# Mutating a minibinder against a GNAT acetyltransferase

The target is a GNAT-family acetyltransferase from Sedimentitalea. The site spans strands and neighbouring helical surface, mixing nonpolar side chains with charged ones.

Target sequence: MTLTLRAYVPADCAACWALFHRAVQIGARDHYDQAQRDAWSPAPPEPTPERCQRLEQAHTLVACIQDAIAGFMTLETDGHLDMAFVAPEQMRRGIATALHGGLLDIARDHGLTHLTADASLLAQPFLTRRGWRVIGRETVRRNGIALPRFRMDLTLETTP

Starting minibinder, 82 residues: GIYISDKRAREFFAAAEKVLSPDQMKQVREPFAKLDAKRNPDGRLSIAAVYNFQKGVHKVVANSPEKSAKIGKILEKYILEQ

Predicted complex (target, then binder):
Amino acid sequence: MTLTLRAYVPADCAACWALFHRAVQIGARDHYDQAQRDAWSPAPPEPTPERCQRLEQAHTLVACIQDAIAGFMTLETDGHLDMAFVAPEQMRRGIATALHGGLLDIARDHGLTHLTADASLLAQPFLTRRGWRVIGRETVRRNGIALPRFRMDLTLETTP
Amino acid sequence: GIYISDKRAREFFAAAEKVLSPDQMKQVREPFAKLDAKRNPDGRLSIAAVYNFQKGVHKVVANSPEKSAKIGKILEKYILEQ
């Protein structure tokens, strides 16, 4: 199967948010219990103008396998990694690694030298393997449900 | 990195001409020439360079969902697929 990376386009909005929901409900099941996953994403998010704009106004890279979106990552223009999701049925196929590498390339092209993230329990080990470091811990609350997360950062080196 | 052969580039433009107006084609050829000029010594292009090109092409057709969808498929077939 051929993996391609491409820029997000507005027509991807619904598929990205549907993928987000599946990644939370299925992909994160070993890290967050059902109440936590429901608090994070209770239903497939509607692709409202606000949700689509969140993806459009950032650097959003999409990974596709056979014309189906298999994952996406969103880097805000200030260097904050906002979203990073892979379809649960496509996990462990190097998709997250490819997306991350592509986003770092984009970040360097835009002169960013320092990236940040608020990583889920699922994302933290992946980002650590990619050279990010944990700089703090925090808990966010949704409907009274605690969702533990890690603040992380990455310093980018100039590539020749 | 991404490799785009001269043959693939010609096929891309031939397919794009069936979707885009002559003025839109001019607006796509100029960004492509800039992309082509950014090849690494091994002939490959960075993900960032191709990403910027894709954003530029989609900007040309931003007011037409139909053209955006058609151009997206053409980009995938001739530019992104290895």

Structures and binding changes are computed, not measured, and reflect how a prediction model rates each variant's interface.

The binder's helix 3 runs from target Gly102, Asp105, Ile106 and Asp109 across to target Arg6, Ala7 and Val9. Its helix 4 lies near target Arg6 and Asp67. Each mutant is compared with the parent sequence, meaning the best design so far.

## The middle of helix 3

The Y51W mutant is predicted to bind worse than the starting design. Binder Tyr51 rests against target Ala7, His59 and Ile106, where strands meet a helix. With tryptophan, the model cannot place the binder reliably, perhaps because the double ring is too bulky.

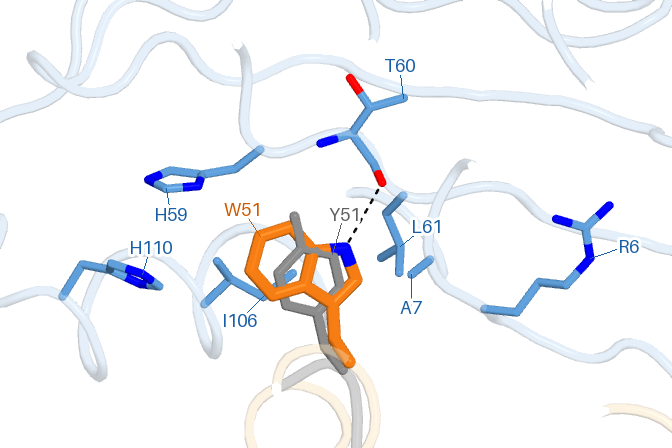
Y51W near target Ala7, His59 and Ile106, with the old side chain gray, the new one orange and target residues blue. Here and below, any dashes link polar atoms that lie close in one sampled model; some don't hold up in repeat predictions, and the text doesn't count them.

Y51H is predicted to impair binding severely. Histidine is smaller and more polar than tyrosine and may cover target Ala7 and Ile106 poorly, though its own contacts are too uncertain to read.

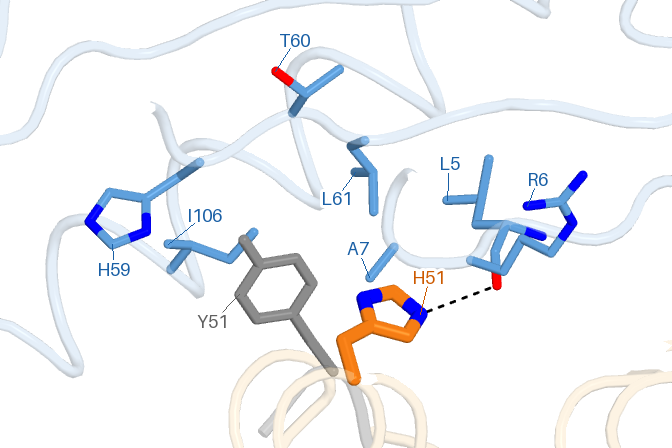
Y51H beside target Ala7, His59 and Ile106.

With Y51L, the design is predicted to bind worse. Leucine is nonpolar but lacks tyrosine's flat ring and hydroxyl. No dependable arrangement emerges, suggesting that hydrophobicity alone cannot reproduce the fit against target His59 and Ile106.

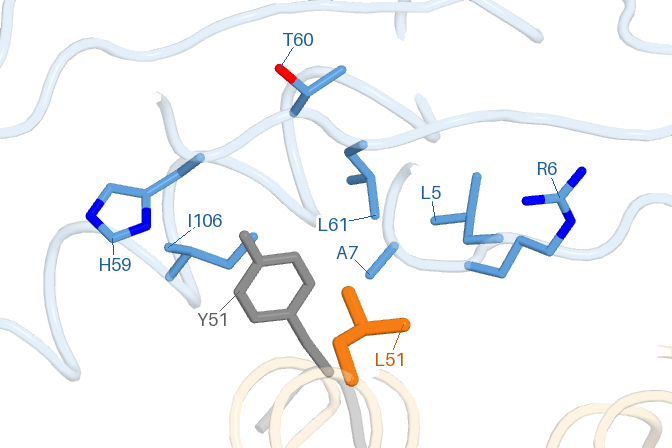
Y51L with target Ala7, His59, Leu61 and Ile106.

## The binder's C-terminal loop

E81K leaves predicted binding about the same. Binder Glu81 only grazes target Thr4, whereas lysine forms a salt bridge with target Asp67. An ion pair on a terminal loop may gain little over contact with water, and the mutation is not kept.

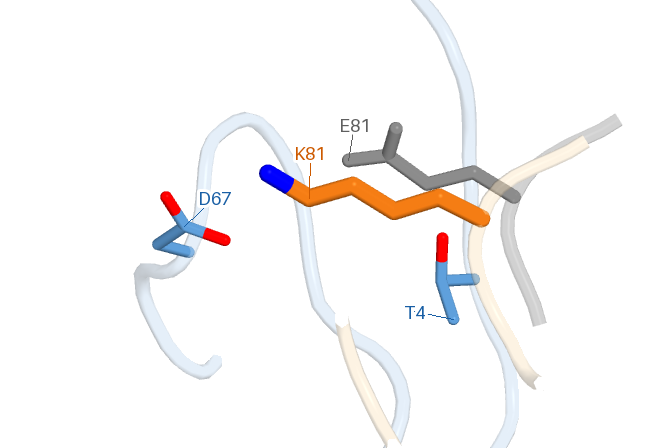
E81K near target Thr4 and Asp67.

## Helix 3 along the target's helix

I47H is predicted to bind far worse. Binder Ile47 lies against target Gly102 and Asp105, with a backbone hydrogen bond to the latter. Glycine leaves a shallow space on a helix that a branched hydrocarbon may fill better than a polar ring, although the mutant's placement is uncertain.

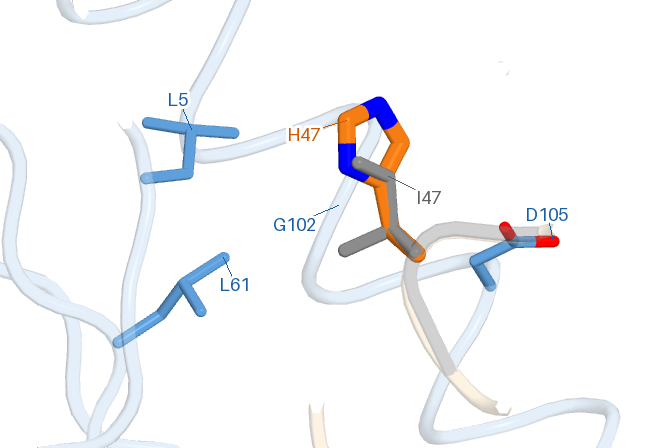
I47H near target Leu5, Leu61, Gly102 and Asp105.

The Y51S mutation is predicted to impair binding greatly. Serine keeps a hydroxyl but is probably too short to span target Ala7, His59 and Ile106 as tyrosine does. The model finds no trustworthy complex.

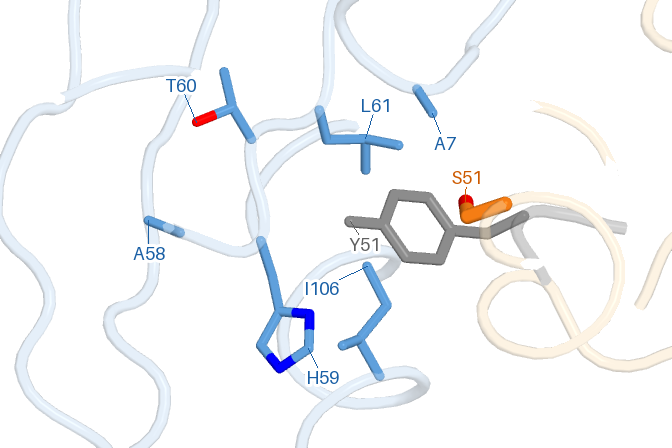
Y51S among target Ala7, His59 and Ile106.

For A48Y, predicted binding is much worse. Binder Ala48 nestles against target Asp105, Ile106 and Asp109, and its backbone hydrogen-bonds to Asp105. So close an approach probably leaves no room for a ring, and the mutant cannot be positioned with confidence. The starting design remains the parent sequence.

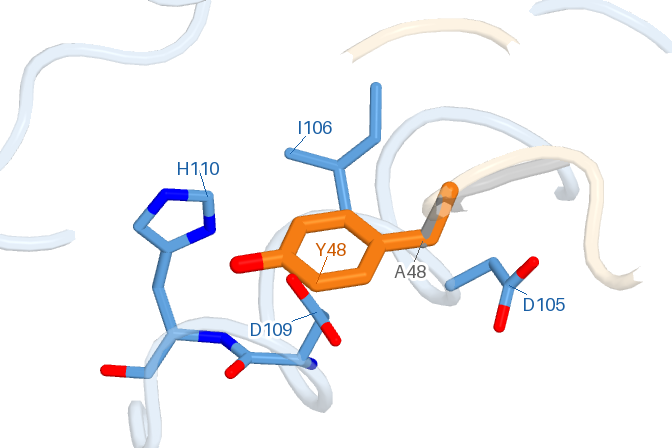
A48Y laid onto the earlier design's pose, near target Asp105, Ile106 and Asp109.

## Helices 3 and 4 at the target's first strand

E76Q is predicted to improve binding. On helix 4, binder Glu76 sits near target Asp67, another negative charge. Neutral glutamine instead touches target Thr4 and hydrogen-bonds to it. Both the relief of repulsion and the new bond may contribute, and E76Q joins the parent sequence.

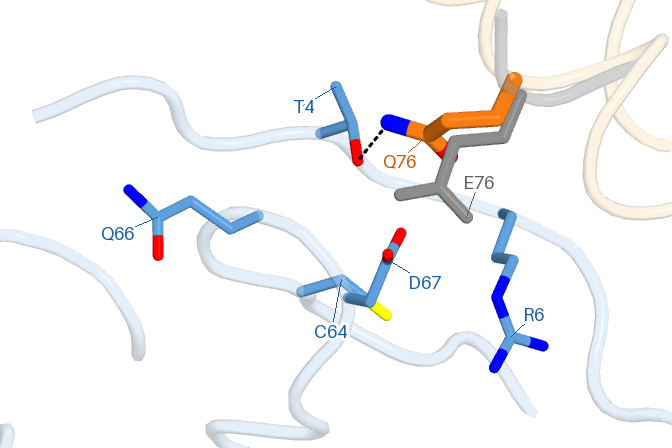
E76Q with target Thr4, Arg6 and Asp67.

The Q54E mutant is predicted to bind better and becomes the parent sequence. On helix 3, glutamine and glutamate both lie against target Arg6 and Ala7 and hydrogen-bond to the Ala7 backbone, so the contacts do not explain the gain. A negative charge may suit nearby Arg6, although no salt bridge appears.

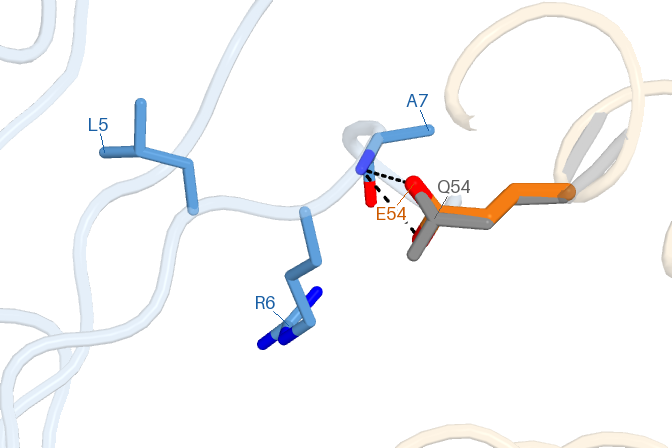
Q54E beside target Leu5, Arg6 and Ala7.

L80R is predicted to weaken binding sharply. Binder Leu80, on helix 4, leans on target Arg6. The mutant's geometry is unresolved, but exchanging that nonpolar contact for a positive charge could repel the target's arginine.

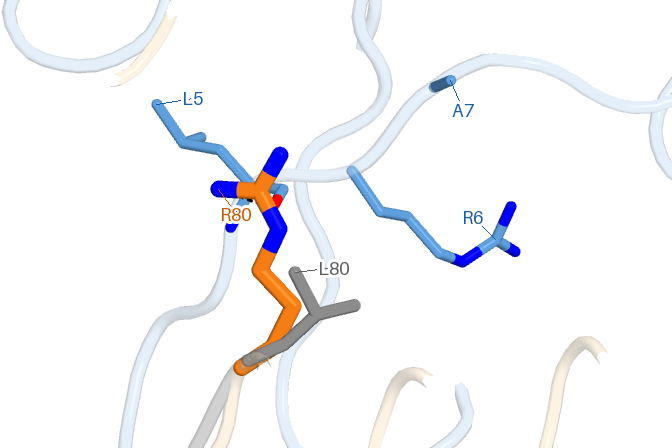
L80R near target Leu5, Arg6 and Ala7.

## The contact face of helix 3

With I47K, the design is predicted to bind far worse. In the parent sequence, Ile47 covers target Gly102 and keeps its backbone bond to Asp105. Lysine, like histidine, yields no reliable placement, consistent with a preference for a nonpolar side chain.

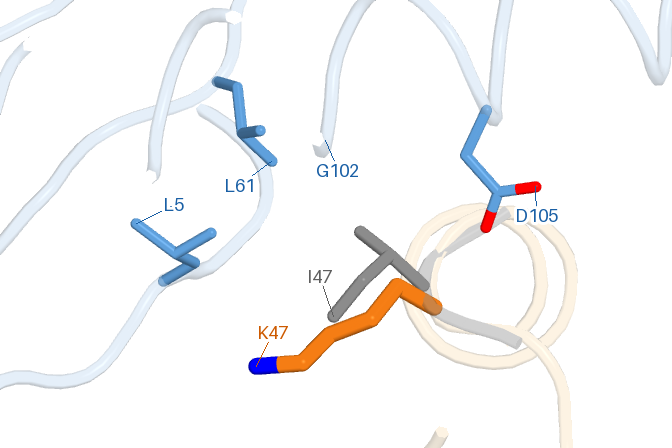
I47K laid onto the earlier design's pose, near target Gly102 and Asp105.

E54K is predicted to impair binding heavily. Binder Glu54 accepts a hydrogen bond from the backbone of target Ala7. Lysine's side chain cannot do this and may also repel target Arg6, though the modelled complex is too doubtful to confirm it.

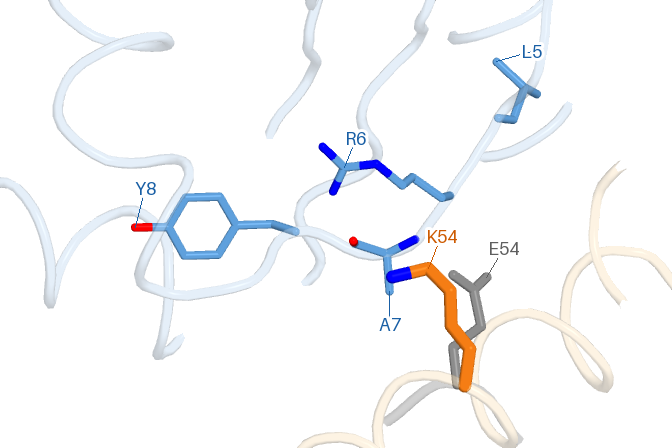
E54K laid onto the earlier design's pose, beside target Arg6 and Ala7.

The E54H mutant is predicted to bind much worse. Histidine still touches target Arg6 and Ala7, but glutamate's hydrogen bond to the Ala7 backbone disappears. This suggests that filling the space is not enough.

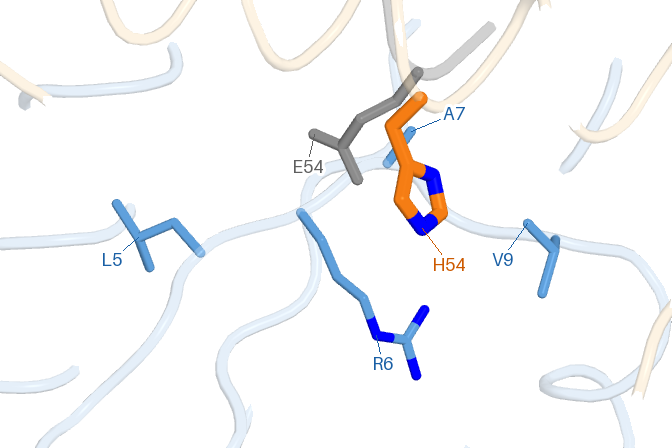
E54H with target Arg6, Ala7 and Val9.

For Y51G, predicted binding is far worse. Glycine removes the side chain that meets target Ala7, His59 and Ile106, and it may also loosen helix 3. The binder's position becomes uncertain.

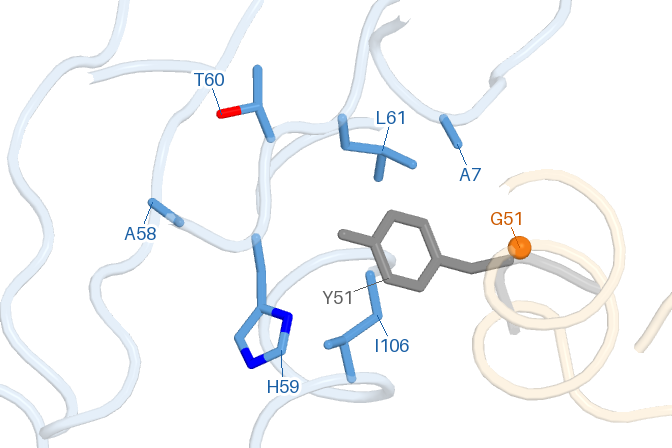
Y51G laid onto the earlier design's pose, near target Ala7, His59 and Ile106.

Y51W, now made in a parent sequence carrying E76Q and Q54E, is predicted to impair binding severely. Tyrosine's contacts again give way to an ill-defined complex, so the gains elsewhere do not appear to make tryptophan tolerable.

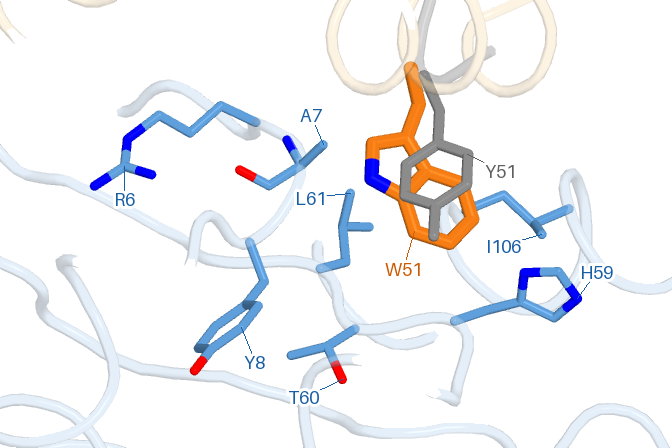
Y51W laid onto the earlier design's pose, with target Ala7, His59 and Ile106.

E54F is predicted to bind far worse. Phenylalanine keeps contact with target Arg6 and Ala7 and also reaches Val9, yet loses the hydrogen bond to the Ala7 backbone. Wider contact apparently cannot compensate, perhaps because it leaves a backbone NH without a partner.

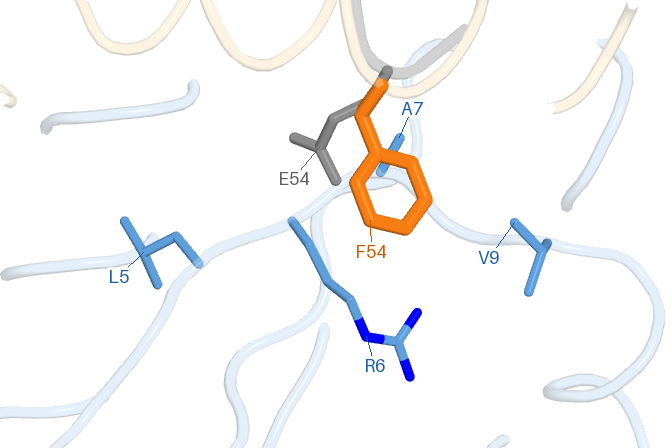
E54F beside target Arg6, Ala7 and Val9.

## The binder's N-terminal loop

Y3K is predicted to improve binding and is kept. Neither tyrosine nor lysine at binder position 3 makes lasting contact with the target. Elsewhere, binder Tyr51 gains a hydrogen bond to target His59. The effect may be indirect, but the contacts do not show how it arises.

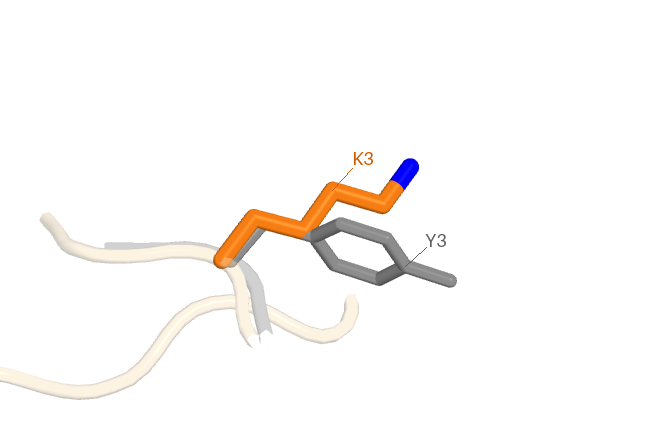
Y3K, with no target residue close enough to be drawn.

## The whole interface

The best design combines Y3K, Q54E and E76Q. It is predicted to bind far better than the starting design, and its interface is modelled with confidence.

Final sequence: GIKISDKRAREFFAAAEKVLSPDQMKQVREPFAKLDAKRNPDGRLSIAAVYNFEKGVHKVVANSPEKSAKIGKILQKYILEQ

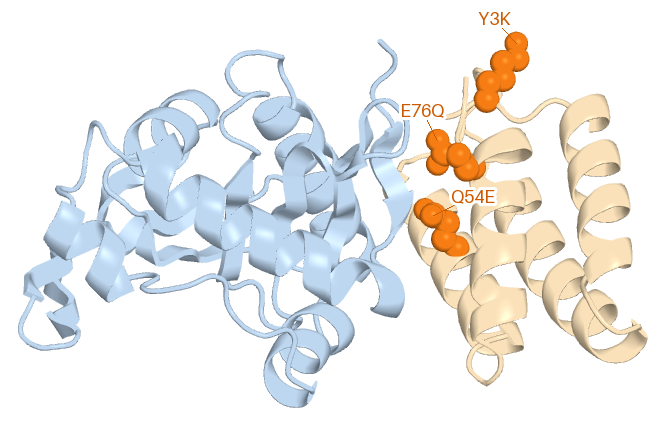
The final complex, with the target pale blue, the binder pale orange and the side chains changed by Y3K, Q54E and E76Q as orange spheres.

The predictions favor an interface carried by binder helix 3, with nonpolar Ile47 over target Gly102, small Ala48 against the target's helix, and Tyr51 between target Ala7, His59 and Ile106. Binder position 54 is best served by a hydrogen-bond acceptor for the target's Ala7 backbone, with glutamate ahead of glutamine. Binder Asn52, Lys55 and His58 also make contact, but their preferences are untested.

On helix 4, the predictions favor neutral, polar Gln76 beside target Thr4 and nonpolar Leu80 against target Arg6. Away from the contacts, they prefer lysine to tyrosine at binder position 3. In the binder, they argue against histidine or lysine at 47, bulk at 48, replacing Tyr51, rings at 54, negative charge at 76, and positive charge at 54 or 80, next to target Arg6.